# A minibinder on the helical face of an SLH domain

The binder covered a mostly helical face of an SLH domain-containing protein from Bacillota. Leucine, methionine, alanine and tyrosine side chains made up much of this surface, with arginines, glutamines and a tryptophan around them.

Target sequence: MTREQMAVLLYRYAGYQMADTIDRAPLDSFPDSSKVSDWAYEAMSWAVAQGILTGSANGTVIMLNPTGSATRAELATVLMRYQER

Starting binder, 92 residues: QEEISDEEFAKAILSLVDITIDLLKKANKSKKNKLRFAKLFIQAKNIYSFIVSEKKKEKSEKYKKYYRKLLDKLEDALDELEDDYEEAEASQ

Modelled complex:
């Protein structure tokens, strides 16, 4: 599962639970924001705003890495956060 | 292209199910993780309902059958852990 696929999954799940899905963070400050798929852009912006997705370090630069593999640790952290109200 | 493909979303759901089951079983092994286990069990039930909702929207019989298999996998895990959930909740 890619990081942008994970964002879409969590965005739909949040919408299903009637959670707030309005938050957006600007993604244009990330050097690789153009690599975010059109179908994932809204969900990625939401996930960054919610702190669900944090930037991935690549040397001294923080990247979105949208096509990179989502780690099991990232998904586990997000699921634990969804327990909180 | 405004929508994730059926194939990509189905792969994401599989990962969600597998990680949820793994987290449940790991939390259940530790007595000091009883609160975490109980919360994860409830979230897993919510995830089950979410996947049922997504399956209803699916028009492809191939993906409906795929989602049914994932739901069965999650249900089996929840059934195996239900007594432990009741014990963990009672200890809160």
């Amino acid at each position: 599962m890619t990081r942008e696929q994970m964002a879409v999954l969590l965005y739909r799940y949040a919408g299903y639970q009637m959670a707030d899905t309005i938050d957006r963070a600007p993604l244009d400050s990330f050097p690789d924001s153009s690599k975010v798929s059109d179908w994932a852009y809204e969900a990625m912006s939401w996930a960054v705003a919610q702190g669900i997705l944090t930037g991935s370090a690549n040397g001294t630069v923080i990247m979105l890495n949208p096509t990179g593999s989502a780690t099991r640790a990232e998904l586990a952290t997000v699921l634990m956060r969804y327990q909180e109200r | 292209q405004e929508e994730i493909s059926d194939e990509e979303f189905a792969k994401a759901i599989l990962s969600l199910v597998d990680i949820t089951i793994d987290l449940l079983k790991k939390a259940n092994k530790s007595k000091k993780n009883k609160l975490r286990f109980a919360k994860l069990f409830i979230q897993a039930k919510n995830i089950y309902s979410f996947i049922v909702s997504e399956k209803k929207k699916e028009k492809s019989e191939k993906y409906k059958k795929y989602y049914r298999k994932l739901l069965d996998k999650l249900e089996d895990a929840l059934d195996e852990l239900e007594d432990d959930y009741e014990e963990a909740e009672a200890s809160q």

Binder helix 1 lay across the target's Met1, Leu9, Leu75 and Leu79, while helix 2 ran from the target's Met80 and Gln83 to its Tyr13, Tyr16 and Arg12. An N-terminal binder loop reached the target's Trp39.

All structures and outcomes here were computed, and none was confirmed by experiment. Each trial made one or two swaps in the parent, the best design up to that point, and was judged against it.

## The N-terminal loop and the start of helix 1

Trial 1 made the swap A12D in helix 1, where the binder's Ala12 had rested against the target's Met1 and Leu9. The result was a predicted gain, and this design became the parent. Asp12 kept Met1 but left Leu9. Elsewhere, binder Glu8 formed a hydrogen bond to target Gln5 and binder Asn46 met target Tyr13, while some nonpolar contacts lapsed. Aspartate found no new partner of its own, so the benefit may have come from a small shift in how the binder sat.

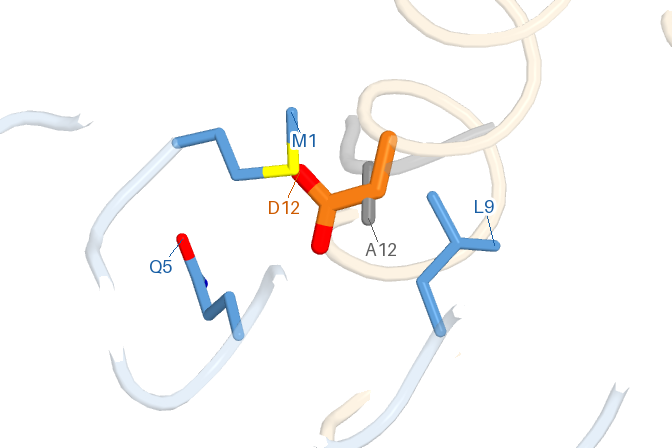
The A12D swap near target Met1, Gln5 and Leu9, with the old side chain in gray, the new one in orange and target residues in blue. Dashes in these pictures mark polar contacts in a single prediction; the text follows the consensus of the predictions, so the two can differ.

Trial 2 combined I4V and N46T. Binder Ile4, in the loop, had touched the target's Gln5 and Trp39, and Asn46, in helix 2, its Tyr13. Together they brought a large predicted loss. Val4 retained only Trp39, whereas Thr46 reached Gln17 as well as Tyr13. A shorter side chain may have loosened the loop, and β-branched threonine tends to suit helices poorly, but the two effects could not be separated.

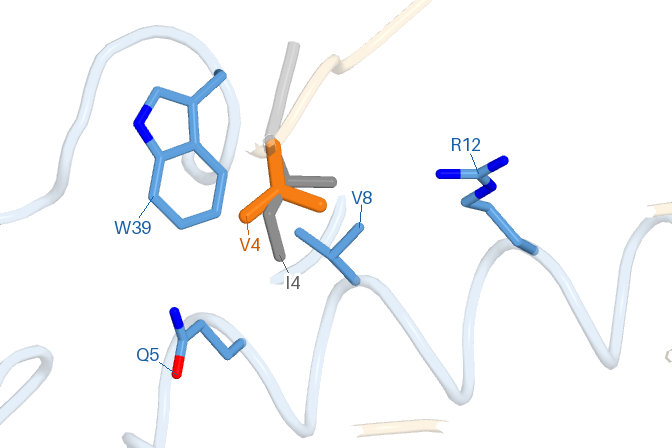
The I4V swap with target Gln5, Val8, Arg12 and Trp39.

## The patch around target Leu79

In trial 3, I19D replaced a helix 1 isoleucine that had lain against the target's Leu75 and Ala76. The predicted loss was large, even though Asp19 formed a salt bridge with target Arg72 and still touched Leu75. The Ala76 contact disappeared, binder Leu16 left target Leu79, and binder Lys26 came close to the like-charged Arg72. Stripping water from a carboxylate on this nonpolar patch probably cost more than the salt bridge returned.

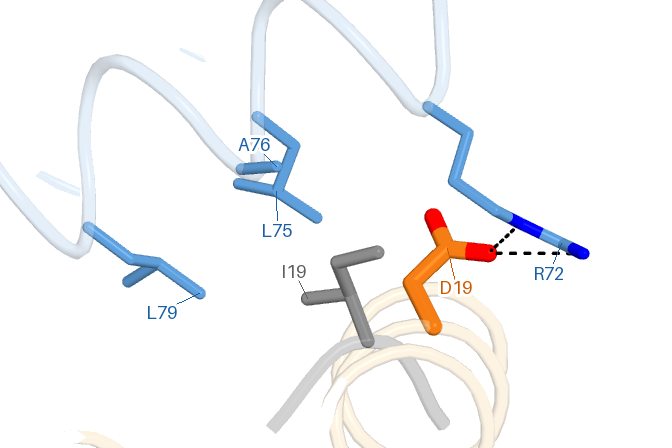
The I19D swap with target Arg72, Leu75, Ala76 and Leu79.

Trial 4 paired Q43L with S49K in helix 2. Binder Gln43 had leaned on target Gln83, and Ser49 had touched target Tyr16 and shared a backbone hydrogen bond with it. A predicted loss followed. Leu43 moved to Leu79, and Lys49 stayed beside Tyr16 without the hydrogen bond. Binder Ile19 also parted from target Ala76, and binder Asn46 from target Tyr13, suggesting that the fit had been disturbed beyond the swapped sites.

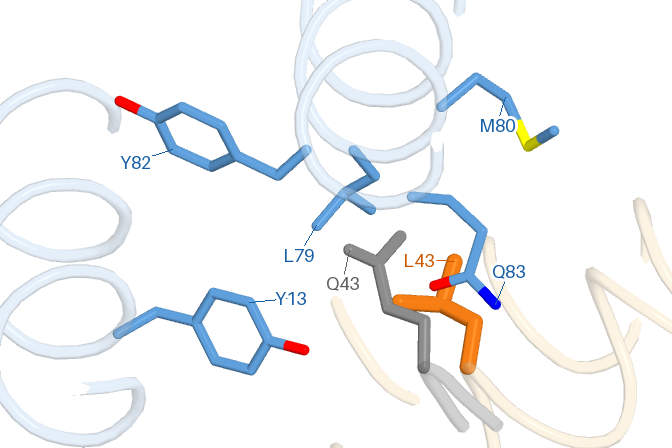
The Q43L swap with target Tyr13, Leu79, Met80, Tyr82 and Gln83.

## The surface around target Arg12 and Tyr13

Trial 5 introduced E3D and F9Y. The binder's Glu3 had only grazed target Trp39, while its Phe9 had lain on target Leu9 and Arg12. The prediction was essentially unchanged, so the parent was kept. Tyr9 held the same partners, as might be expected of a similar ring. Asp3 formed a salt bridge with Arg12 while binder Glu54 lost its own, an exchange that may have canceled out.

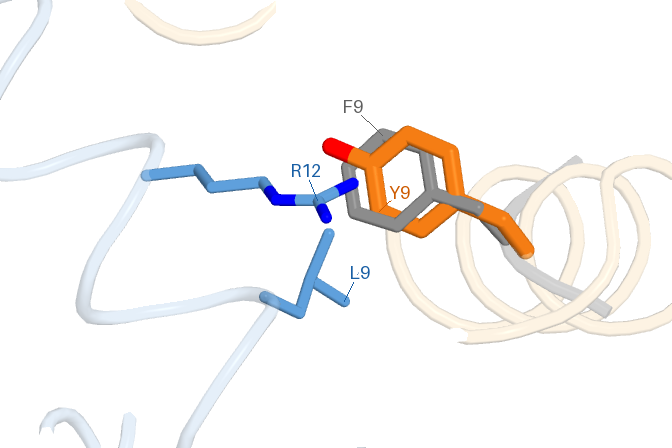
The F9Y swap with target Leu9 and Arg12.

Trial 6 placed two methionines in helix 2, S49M and F50M. Binder Ser49 had been hydrogen-bonded to target Tyr16, and Phe50 had sat among the target's Arg12, Tyr13 and Tyr16. This pair produced a large predicted loss. The binder could not be placed reliably, so no new contacts could be read. A flexible methionine was plausibly a poor substitute for a flat ring among tyrosines, although the swap at position 49 may have contributed.

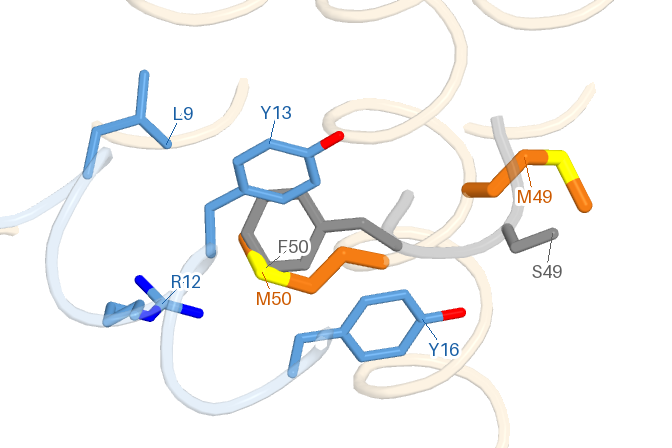
The F50M and S49M swaps with target Leu9, Arg12, Tyr13 and Tyr16.

The swaps in trial 7 were E2D and I47V. Binder Glu2 had brushed target Trp39, and Ile47, in helix 2, had pressed against target Tyr13. The design showed a predicted loss. Both new residues kept the same partners, so the contacts offered no clear explanation, though the smaller valine may have covered Tyr13 less fully.

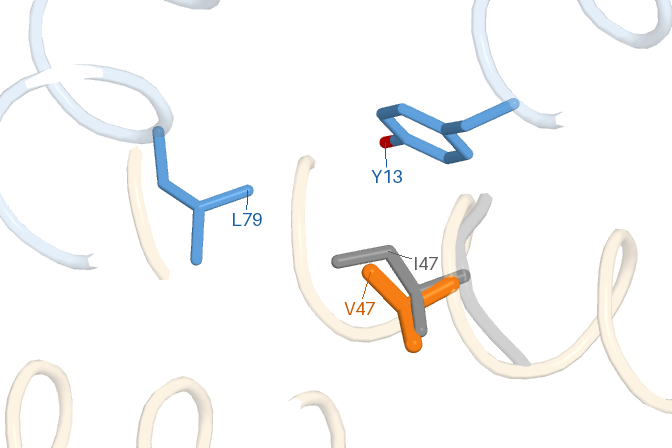
The I47V swap with target Tyr13 and Leu79.

## The center of the interface and its neighbors

Trial 8 joined L16W to K39T. Binder Leu16, in helix 1, had bridged the target's Leu9 and Leu79, whereas Lys39, in helix 2, had scarcely reached its Gln83. The outcome was a large predicted loss. Thr39 remained marginal, and Trp16 added Tyr13 to the leucine's partners. However, the binder's Ile13, Ile19 and Asn46 lost their respective contacts with target Leu9, Ala76 and Tyr13. The bulky indole may have propped the surfaces apart.

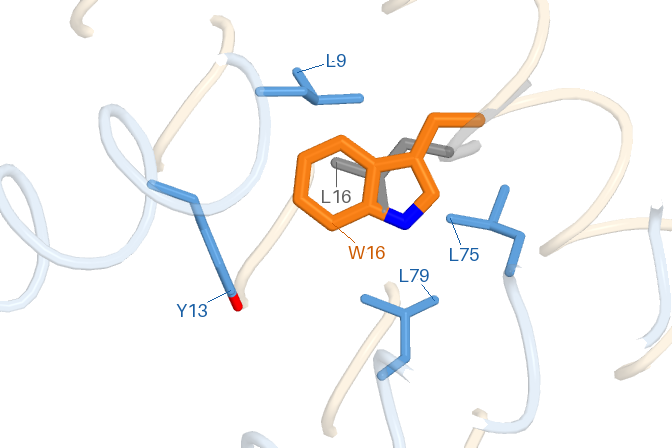
The L16W swap with target Leu9, Tyr13, Leu75 and Leu79.

Trial 9 tested Q43L alone, again replacing the binder glutamine beside target Gln83. It registered a predicted loss. Leu43 touched both Leu79 and Gln83, but the Ile19 and Asn46 contacts lost in trial 4 were lost again. This swap was therefore sufficient for a loss without S49K. Leucine's branched, nonpolar end apparently fitted here less well than glutamine's amide.

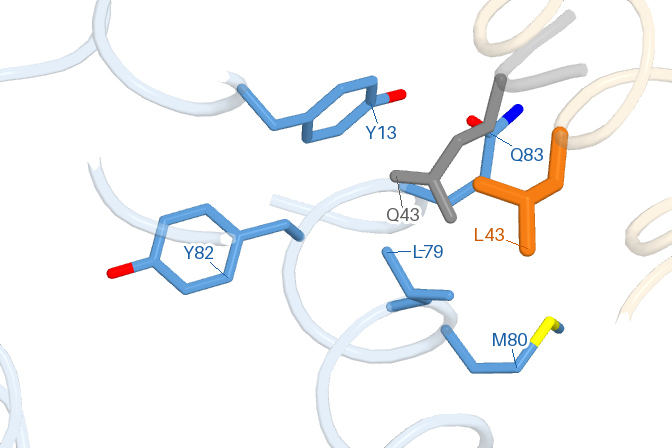
The Q43L swap with target Tyr13, Leu79, Met80, Tyr82 and Gln83.

In trial 10, L16W was combined with I47L. Binder Leu16 had spanned target Leu9 and Leu79, and Ile47 had rested on target Tyr13. A large predicted loss resulted. Trp16 again reached Tyr13, while Leu47 kept only a faint contact with that ring and binder Asn46 lost it. Tryptophan was never tested alone, but its presence in two such losses pointed to crowding at position 16.

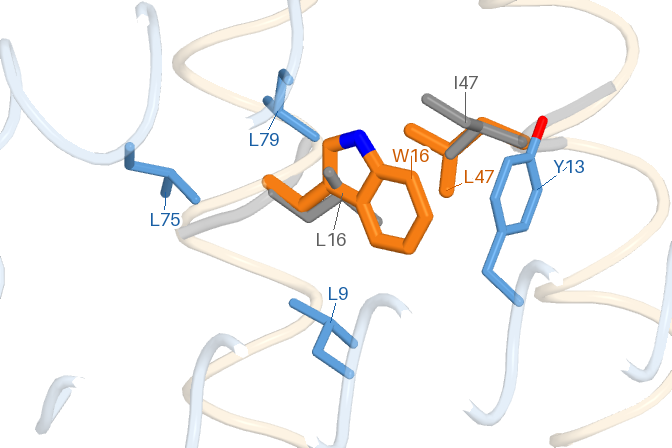
The L16W and I47L swaps with target Leu9, Tyr13, Leu75 and Leu79.

Trial 11 changed helix 1 with L16I and I19R. The binder's Leu16 had contacted target Leu9 and Leu79, and its Ile19 target Leu75 and Ala76. Here the predicted loss was large, and no dependable arrangement of the complex emerged. Arginine would have put a long, positive side chain on a nonpolar patch beside target Arg72, and isoleucine's branching may also have altered the fit at position 16.

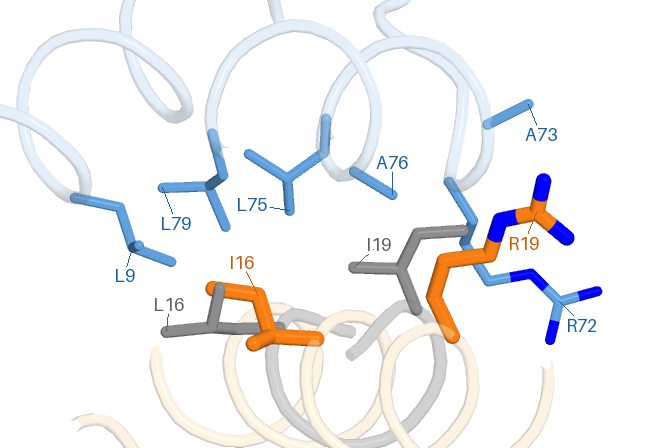
The L16I and I19R swaps with target Leu9, Arg72, Leu75, Ala76 and Leu79.

Trial 12 made I19V and S49G. Binder Ile19 had sat on target Leu75 and Ala76, and Ser49 had shared its backbone hydrogen bond with target Tyr16. The pair gave a predicted gain and was carried forward in the new parent. Val19 kept both partners and added Arg72, and binder Ile47 now reached target Leu79. Gly49 lost the hydrogen bond and hardly touched Tyr16. Smaller residues may have let the helices settle closer, but neither swap could be credited alone.

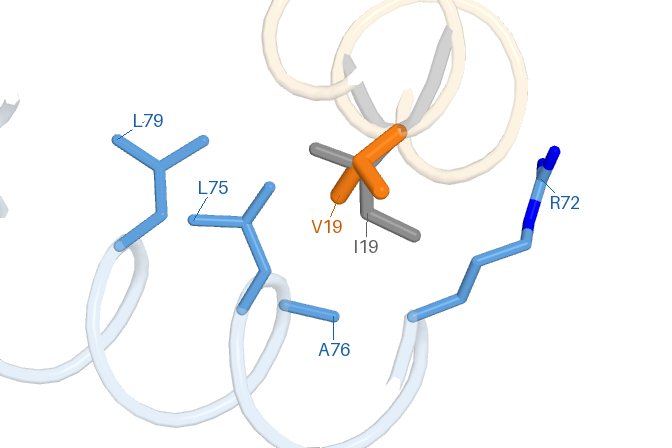
The I19V swap with target Arg72, Leu75, Ala76 and Leu79.

## The rim and binder position 16

Trial 13 made E2N in the binder loop, where Glu2 had only skimmed target Trp39. The predicted effect was neutral, and the parent stayed. Asn2 was just as peripheral, which suggested that the charge here mattered little.

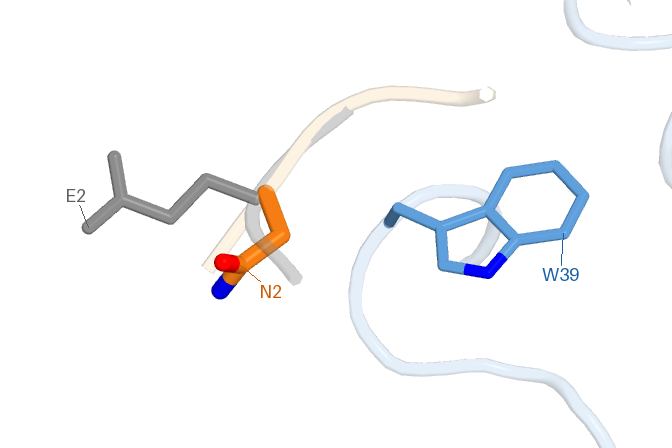
The E2N swap with target Trp39.

Trial 14 coupled L16M with E54Q. Binder Leu16 had lain between target Leu9 and Leu79, and Glu54, in helix 2, had formed a salt bridge with target Arg12. There was no clear predicted gain or loss, and neither swap was kept. Met16 preserved both leucine contacts, while Gln54 had no stable partner. Binder Val19 gained target Leu79 as Ile47 lost it, among other small shifts. The salt bridge was either dispensable or offset by this repacking.

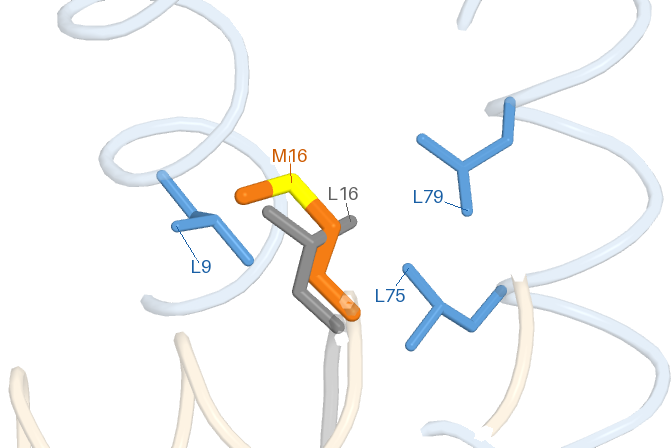
The L16M swap with target Leu9, Leu75 and Leu79.

In trial 15, K39R replaced the binder lysine at the fringe of target Gln83. The design came out level with the parent in the prediction and was set aside. Arg39 remained just as marginal, consistent with one long, positive side chain replacing another at the rim.

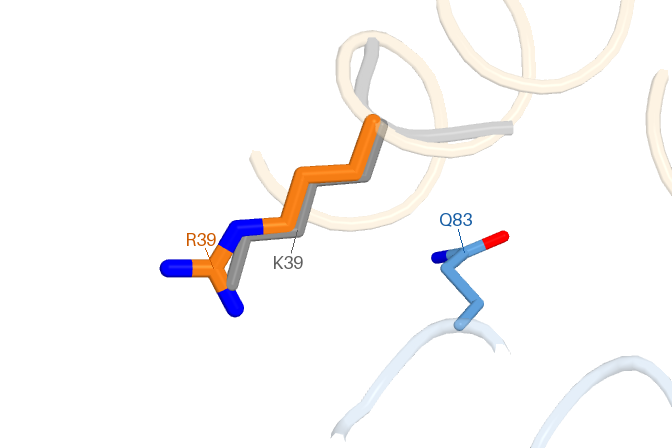
The K39R swap with target Gln83.

Trial 16 brought L16M and K39R together, replacing the binder leucine on target Leu9 and Leu79 and the lysine near target Gln83. The predicted result was again about even, leaving the parent in place. Met16 added Tyr13 and Arg39 settled against Gln83, but binder Gln43 lost the hydrogen bond and packing it had with Tyr13 in this parent. Flexible methionine seemed to fit the site, with new contacts merely replacing old ones.

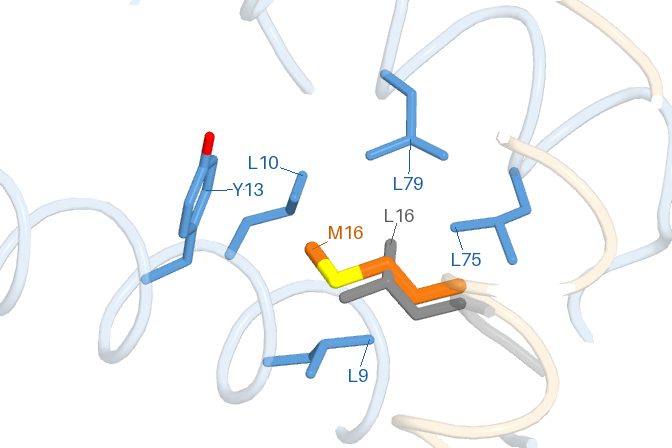
The L16M swap with target Leu9, Leu10, Tyr13, Leu75 and Leu79.

## The complete interface

The best design came from trial 12 and carried A12D, I19V and S49G. It showed a large predicted gain over the start, and its interface was modeled with confidence.

Final binder: QEEISDEEFAKDILSLVDVTIDLLKKANKSKKNKLRFAKLFIQAKNIYGFIVSEKKKEKSEKYKKYYRKLLDKLEDALDELEDDYEEAEASQ

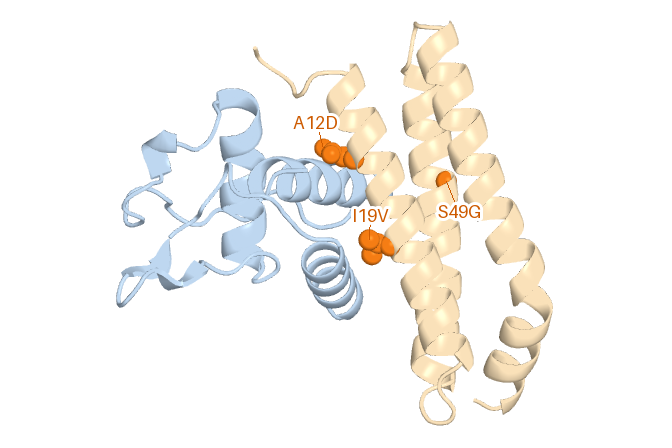
The final complex, with the target in pale blue, the binder in pale orange and side chains that differ from the start as orange spheres.

On helix 1, the predictions favored a medium-sized nonpolar residue, leucine or methionine, at binder position 16 over target Leu9 and Leu79. They favored a compact aliphatic residue at position 19 over target Leu75 and Ala76, and aspartate rather than alanine at position 12 beside target Met1. Either phenylalanine or tyrosine appeared to serve at position 9.

On helix 2, the favored design surrounded target Tyr13 with binder Gln43, Asn46, Ile47 and Phe50, and had glycine at position 49. In the loop, it kept Ile4 on target Gln5 and Trp39. Support for most of these choices came from paired swaps and was correspondingly tentative. Binder positions 2, 39 and 54 tolerated conservative changes.

The predictions argued against charge at binder position 19 and leucine at 43 and, less directly, against tryptophan at 16 or losing the ring at 50. Overall, they favored closely fitted packing across the target's leucines and tyrosines over extra bulk or an added salt bridge.